User: The target is a DUF3224 domain-containing protein from Actinomycetes.

Target sequence: MSKHATAAFTLDSWDQESVVEQAGGSIGQAAVTKTYSGELTGTSVTRLLFGAGTEDSPGYAGFEIVTADLQGRKGTFMLHHNAARVGDDPDKGFFSLTVLANSGTGDLTGISGSAQITVAADGGHTLDLDYTI

Starting nanobody, numbered sequentially: EVQLVESGGGLVQAGGSLRLSCAASGSLLSTLVVGWYRQAPGKQRVVVASITGGGSTSYSNSVKGRFTISRDNAKNTVYLQMNSLKPEDTAVYYCWLAKDEYWQYWGQGTQVTVSS

All structures and binding outcomes here are computer predictions, not measurements.

What does Y102->L in the binder's CDR3 do?

Model: Predicted affinity falls. The tyrosine hydrogen-bonds to target K34 and rests against L48, Y60 and H81. Leucine lacks both ring and hydroxyl, and this candidate cannot be placed reliably on the target.

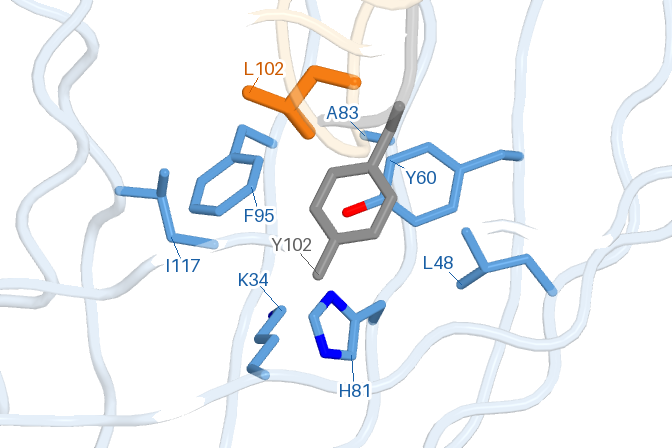
Y102->L, with the old side chain gray, the new one orange, and target residues including K34, L48 and Y60 blue. Throughout, dashed lines are the polar contacts of just the one model drawn; the text goes by what most predictions agree on, which may be fewer bonds.

User: And Y102->S?

Model: Computed binding goes down, and the binding geometry is uncertain. Serine keeps a hydroxyl, but is probably too short to reach target K34 or fill the ring's space.

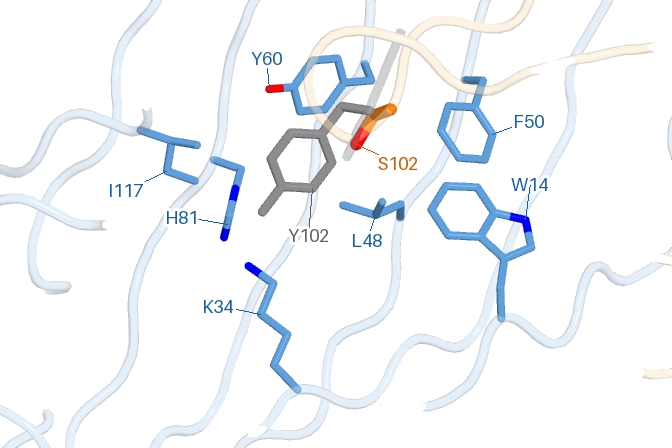
Y102->S with target W14, K34, L48 and Y60.

User: What about Y102->R?

Model: It is predicted to impair binding, again without a dependable structure. Arginine has length, but its positive charge may be unwelcome beside target K34. The starting design remains the current lead.

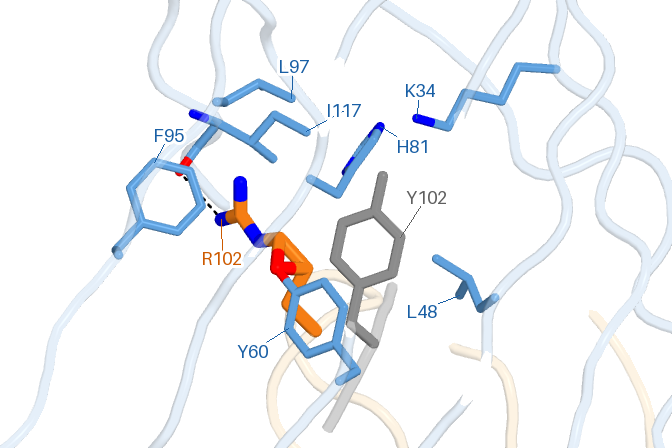
Y102->R with target K34, Y60 and H81.

User: How does A98->I in CDR3 fare?

Model: Predicted affinity rises sharply, making this the current lead. Alanine touches only target W14, while isoleucine also reaches L11, plausibly filling a hydrophobic gap. Nearby, binder D100 gains a backbone hydrogen bond to target H125, and binder E101 gains hydrogen bonds to target Y60 and H81.

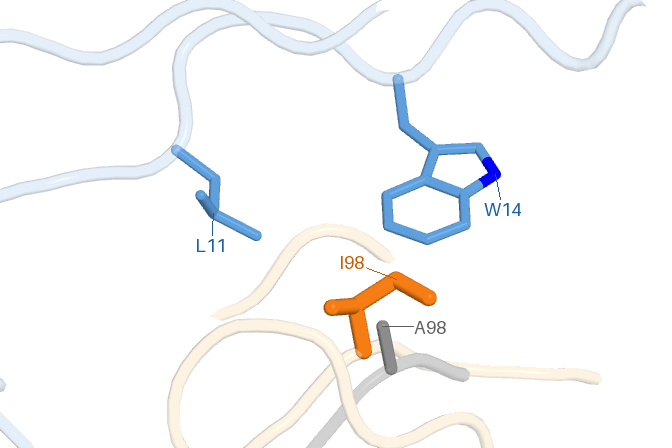
A98->I with target L11 and W14.

User: With I98 carried forward, what does Y105->N in CDR3 do?

Model: Predicted binding is greatly reduced. Tyrosine hydrogen-bonds to target R85, whereas asparagine, apparently too short, finds no lasting partner, and the binder shifts.

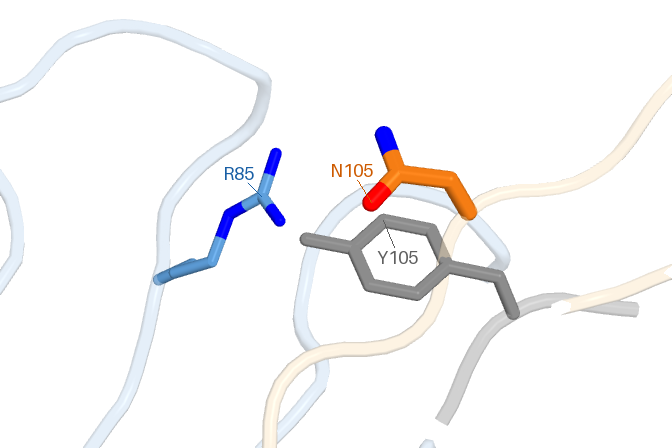
Y105->N with target R85.

User: What about L32->S/V33->I/D100->N, across CDR1 and CDR3?

Model: Predicted binding is essentially unchanged, so the current lead stays. Binder position 33 extends from target L11 to S13 and W14. However, serine gives up a faint contact with target H125, and asparagine keeps the backbone bond but loses a salt bridge to target R85. Gains and losses may cancel.

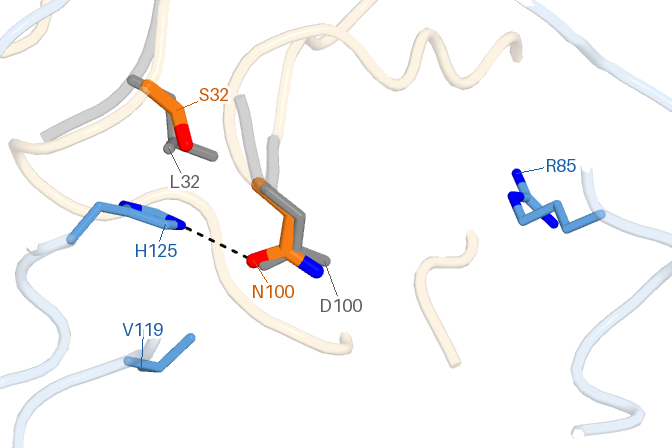
D100->N and L32->S with target R85, V119 and H125.

User: And Y102->M?

Model: Computed binding goes down steeply. In the current lead, tyrosine nestles among target W14, V32, K34, T46, L48, Y60 and H81, hydrogen-bonding to K34 and T46. Methionine retains only L48 and Y60, suggesting that hydrophobicity alone is insufficient in this pocket.

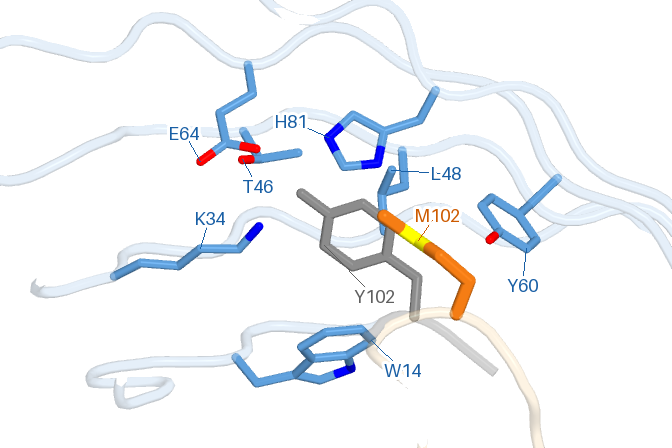
Y102->M with target K34, T46, L48 and Y60.

User: How does T31->I/V33->I/Y105->P compare?

Model: It is computed to be strongly unfavorable, with no trustworthy placement. The substitutions remove the hydroxyl-bearing side chains that bond to target R85 and the backbone of G123, and proline may distort CDR3. Their separate effects are unresolved.

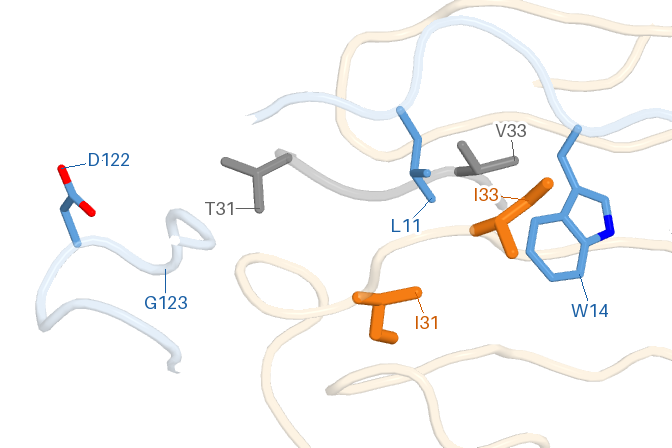
V33->I and T31->I with target L11, W14, D122 and G123.

User: What about W96->Y/D100->Y/W103->Q, all in CDR3?

Model: Predicted affinity falls sharply. Binder position 96 loses target W14, and position 100 trades its R85 salt bridge for contact with target I117 and V119. Binder W103 lies across target P58 to Y60 and A83 to R85, whereas glutamine only grazes R85. Losing both tryptophans probably outweighs the new packing.

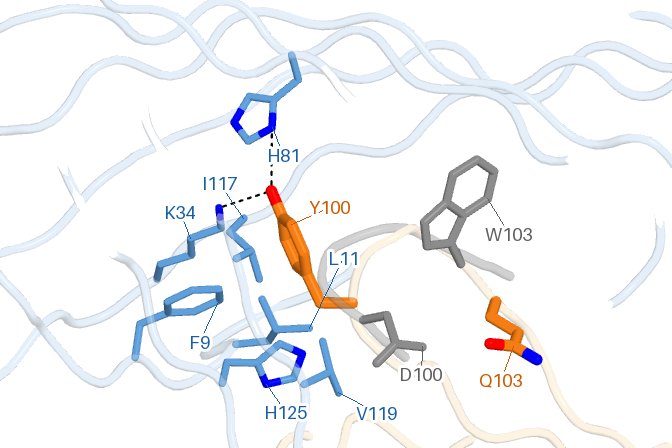
D100->Y and W103->Q with target I117, V119 and H125.

User: And Y102->A?

Model: Predicted binding is much reduced. Of the tyrosine's pocket, alanine touches only target Y60. Both side-chain hydrogen bonds vanish and the binder moves, consistent with tyrosine acting as an anchor.

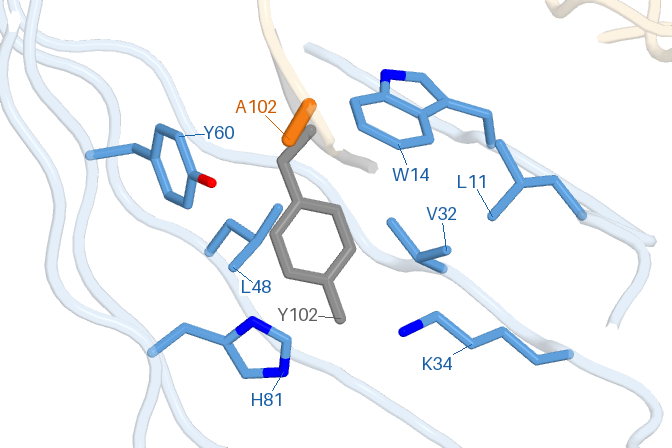
Y102->A with target W14, K34, Y60 and H81.

User: What does I98->Y do?

Model: It is predicted to impair binding. Tyrosine keeps target W14 and adds F50 and a hydrogen bond to Q16, but abandons L11. Binder E101 also loses its salt bridge to target K34, and binder D100 its bond to target H125. The ring may be too bulky for the loop to settle as before.

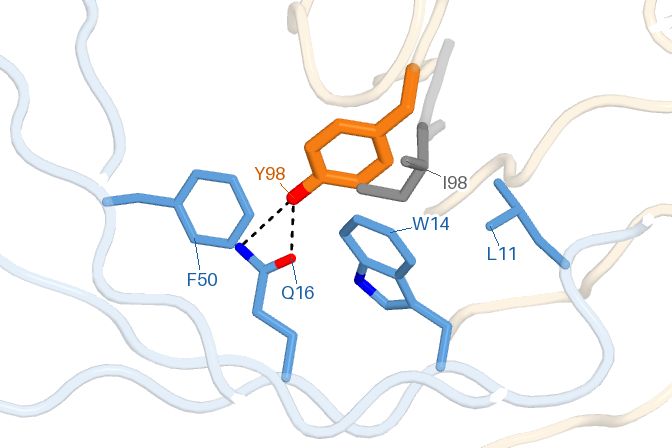
I98->Y with target L11, W14, Q16 and F50.

User: How about W103->A?

Model: Computed binding goes down markedly. Tryptophan's broad contact, including target P58, Y60 and A83, shrinks to a brush with R85, and the binder changes position. This patch seems to need a large, flat side chain.

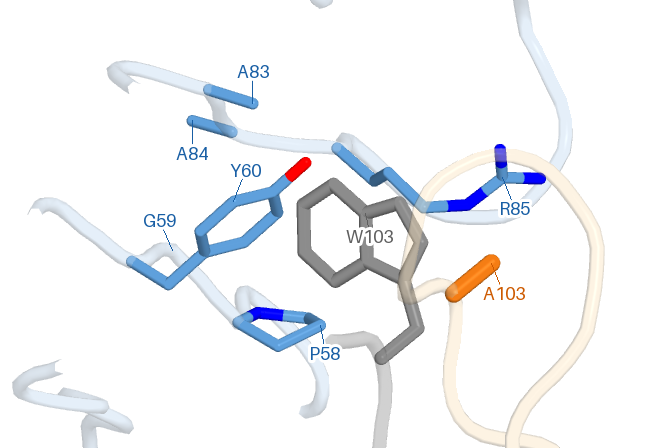
W103->A with target P58, Y60, A83 and R85.

User: And T52->K/Y102->W/W103->M?

Model: This candidate is computed to be highly unfavorable, and no reliable complex emerges. It alters the CDR2 threonine touching target D12 along with two apparent CDR3 anchors, so it cannot show whether tryptophan alone would fit at binder position 102.

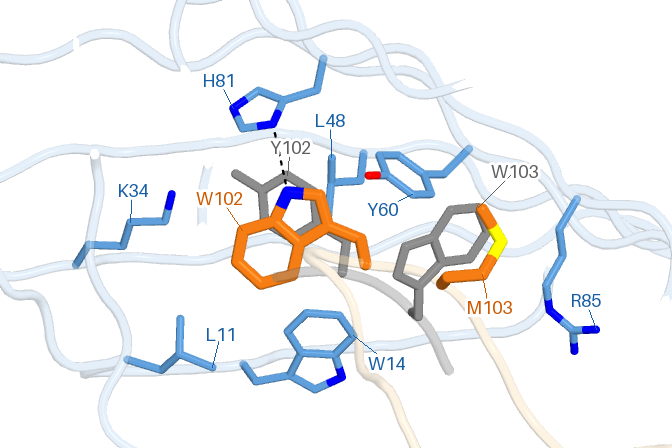
Y102->W and W103->M with target W14, K34, Y60 and R85.

User: What does D100->E do?

Model: Predicted binding is improved, and E100 joins I98 in the current lead. Glutamate keeps the same salt bridge to target R85 and backbone hydrogen bond to H125, while binder E101 loses its bond to target Y60. The contacts do not explain the gain, though extra length might ease the salt bridge's geometry.

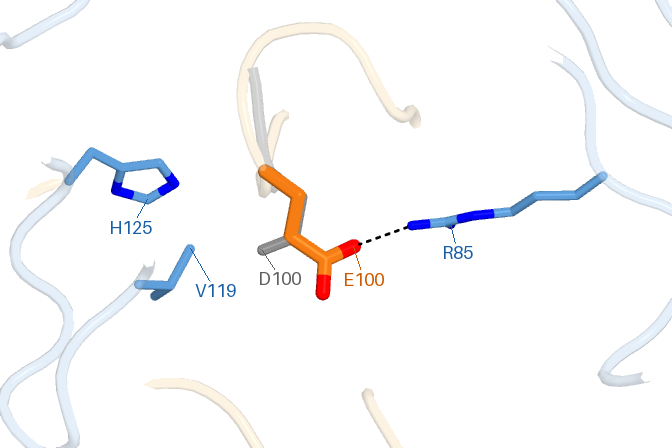
D100->E with target R85, V119 and H125.

User: What about G53->Y in CDR2?

Model: Predicted affinity falls a long way. Glycine has no stable contact, while tyrosine lies against target T10 and L11 and hydrogen-bonds to the L11 backbone. But binder I98 loses target L11, binder T52 loses target D12, and binder Y102 no longer packs against target T46. The new contacts may displace more useful ones.

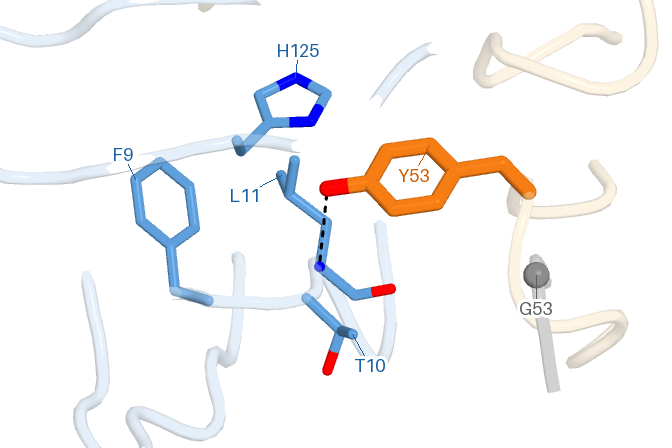
G53->Y with target F9, T10, L11 and H125.

User: And T52->W/Y102->K/Y105->Q?

Model: It is predicted to impair binding severely, leaving no credible placement. Both tyrosines were costly to replace individually, and lysine may repel target K34. The effect of swapping the threonine beside target D12 cannot be separated out.

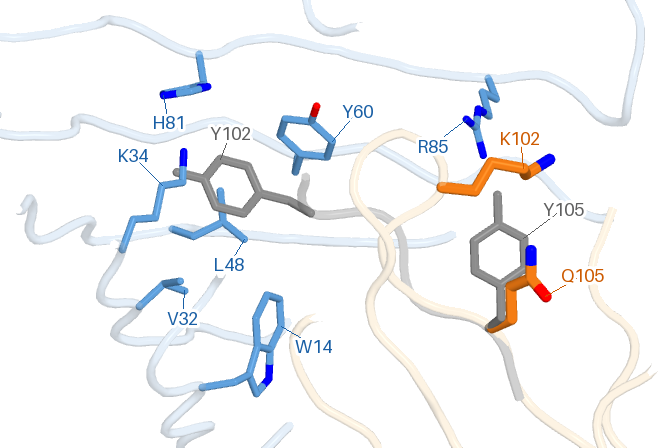
Y102->K and Y105->Q, overlaid on the current lead's pose, with target K34, Y60 and R85.

User: How does L29->S/V33->M/G53->Y fare?

Model: Computed binding goes up, and this candidate becomes the current lead. In CDR1, methionine reaches target L11, S13 and W14, where valine meets only L11. Serine lightly touches target D122 and G123, where leucine has no regular partner, and the unchanged binder L32 now settles against target F9, L11 and H125.

Binder Y53 rests on target G123 this time, instead of T10 and L11. Since G53->Y alone is strongly unfavorable in the predictions, its companions may redirect the ring or offset its cost. No single substitution can take the credit.

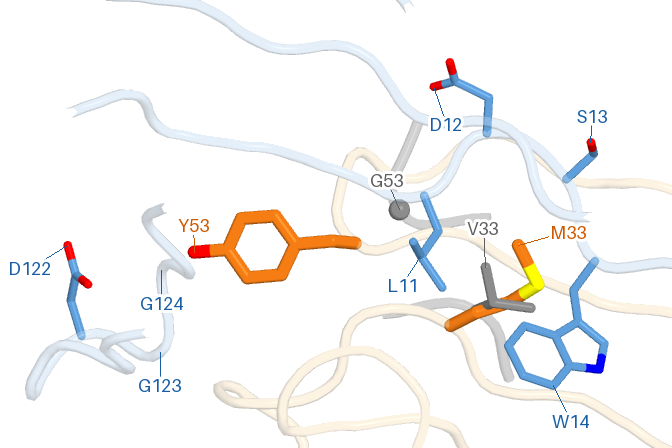
V33->M and G53->Y with target L11, S13, W14 and G123.

User: Which design comes out best overall?

Model: The one carrying L29->S/V33->M/G53->Y/A98->I/D100->E. Its predicted binding is greatly improved over the start, and its interface is modelled with confidence.

Final sequence: EVQLVESGGGLVQAGGSLRLSCAASGSLSSTLMVGWYRQAPGKQRVVVASITYGGSTSYSNSVKGRFTISRDNAKNTVYLQMNSLKPEDTAVYYCWLIKEEYWQYWGQGTQVTVSS

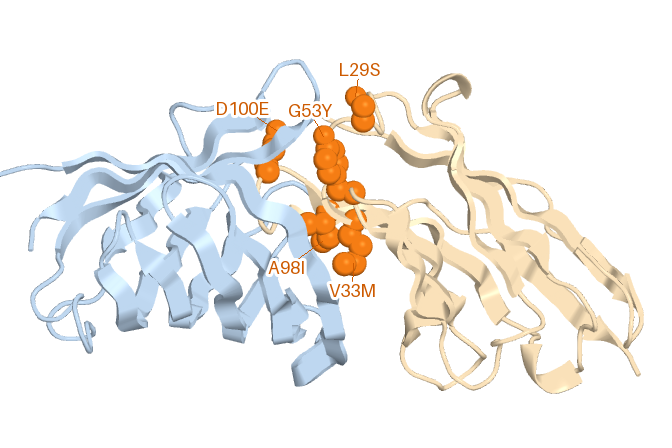
The whole final complex, with the target pale blue, the binder pale orange, and side chains that differ from the start as orange spheres.

User: What does this target want from a binder?

Model: The predictions favor an interface carried by CDR3 aromatics: tyrosine at 102 to fill the pocket and hydrogen-bond to target K34 and T46, tryptophan at 103 to cover the patch around target Y60 and A83, and tyrosine at 105 to reach target R85. At binder position 98, a medium, branched hydrophobic side chain spans target L11 and W14. Glutamates at binder positions 100 and 101 pair with target R85 and K34, respectively.

Around that core, the best design adds hydrophobic CDR1 contact near target L11 through binder L32 and M33, though this is supported only in combination. The predictions argue against shrinking the aromatic anchors, putting positive charge at 102, enlarging 98 to tyrosine, or adding tyrosine at 53 on its own, where new contacts come at the expense of existing ones.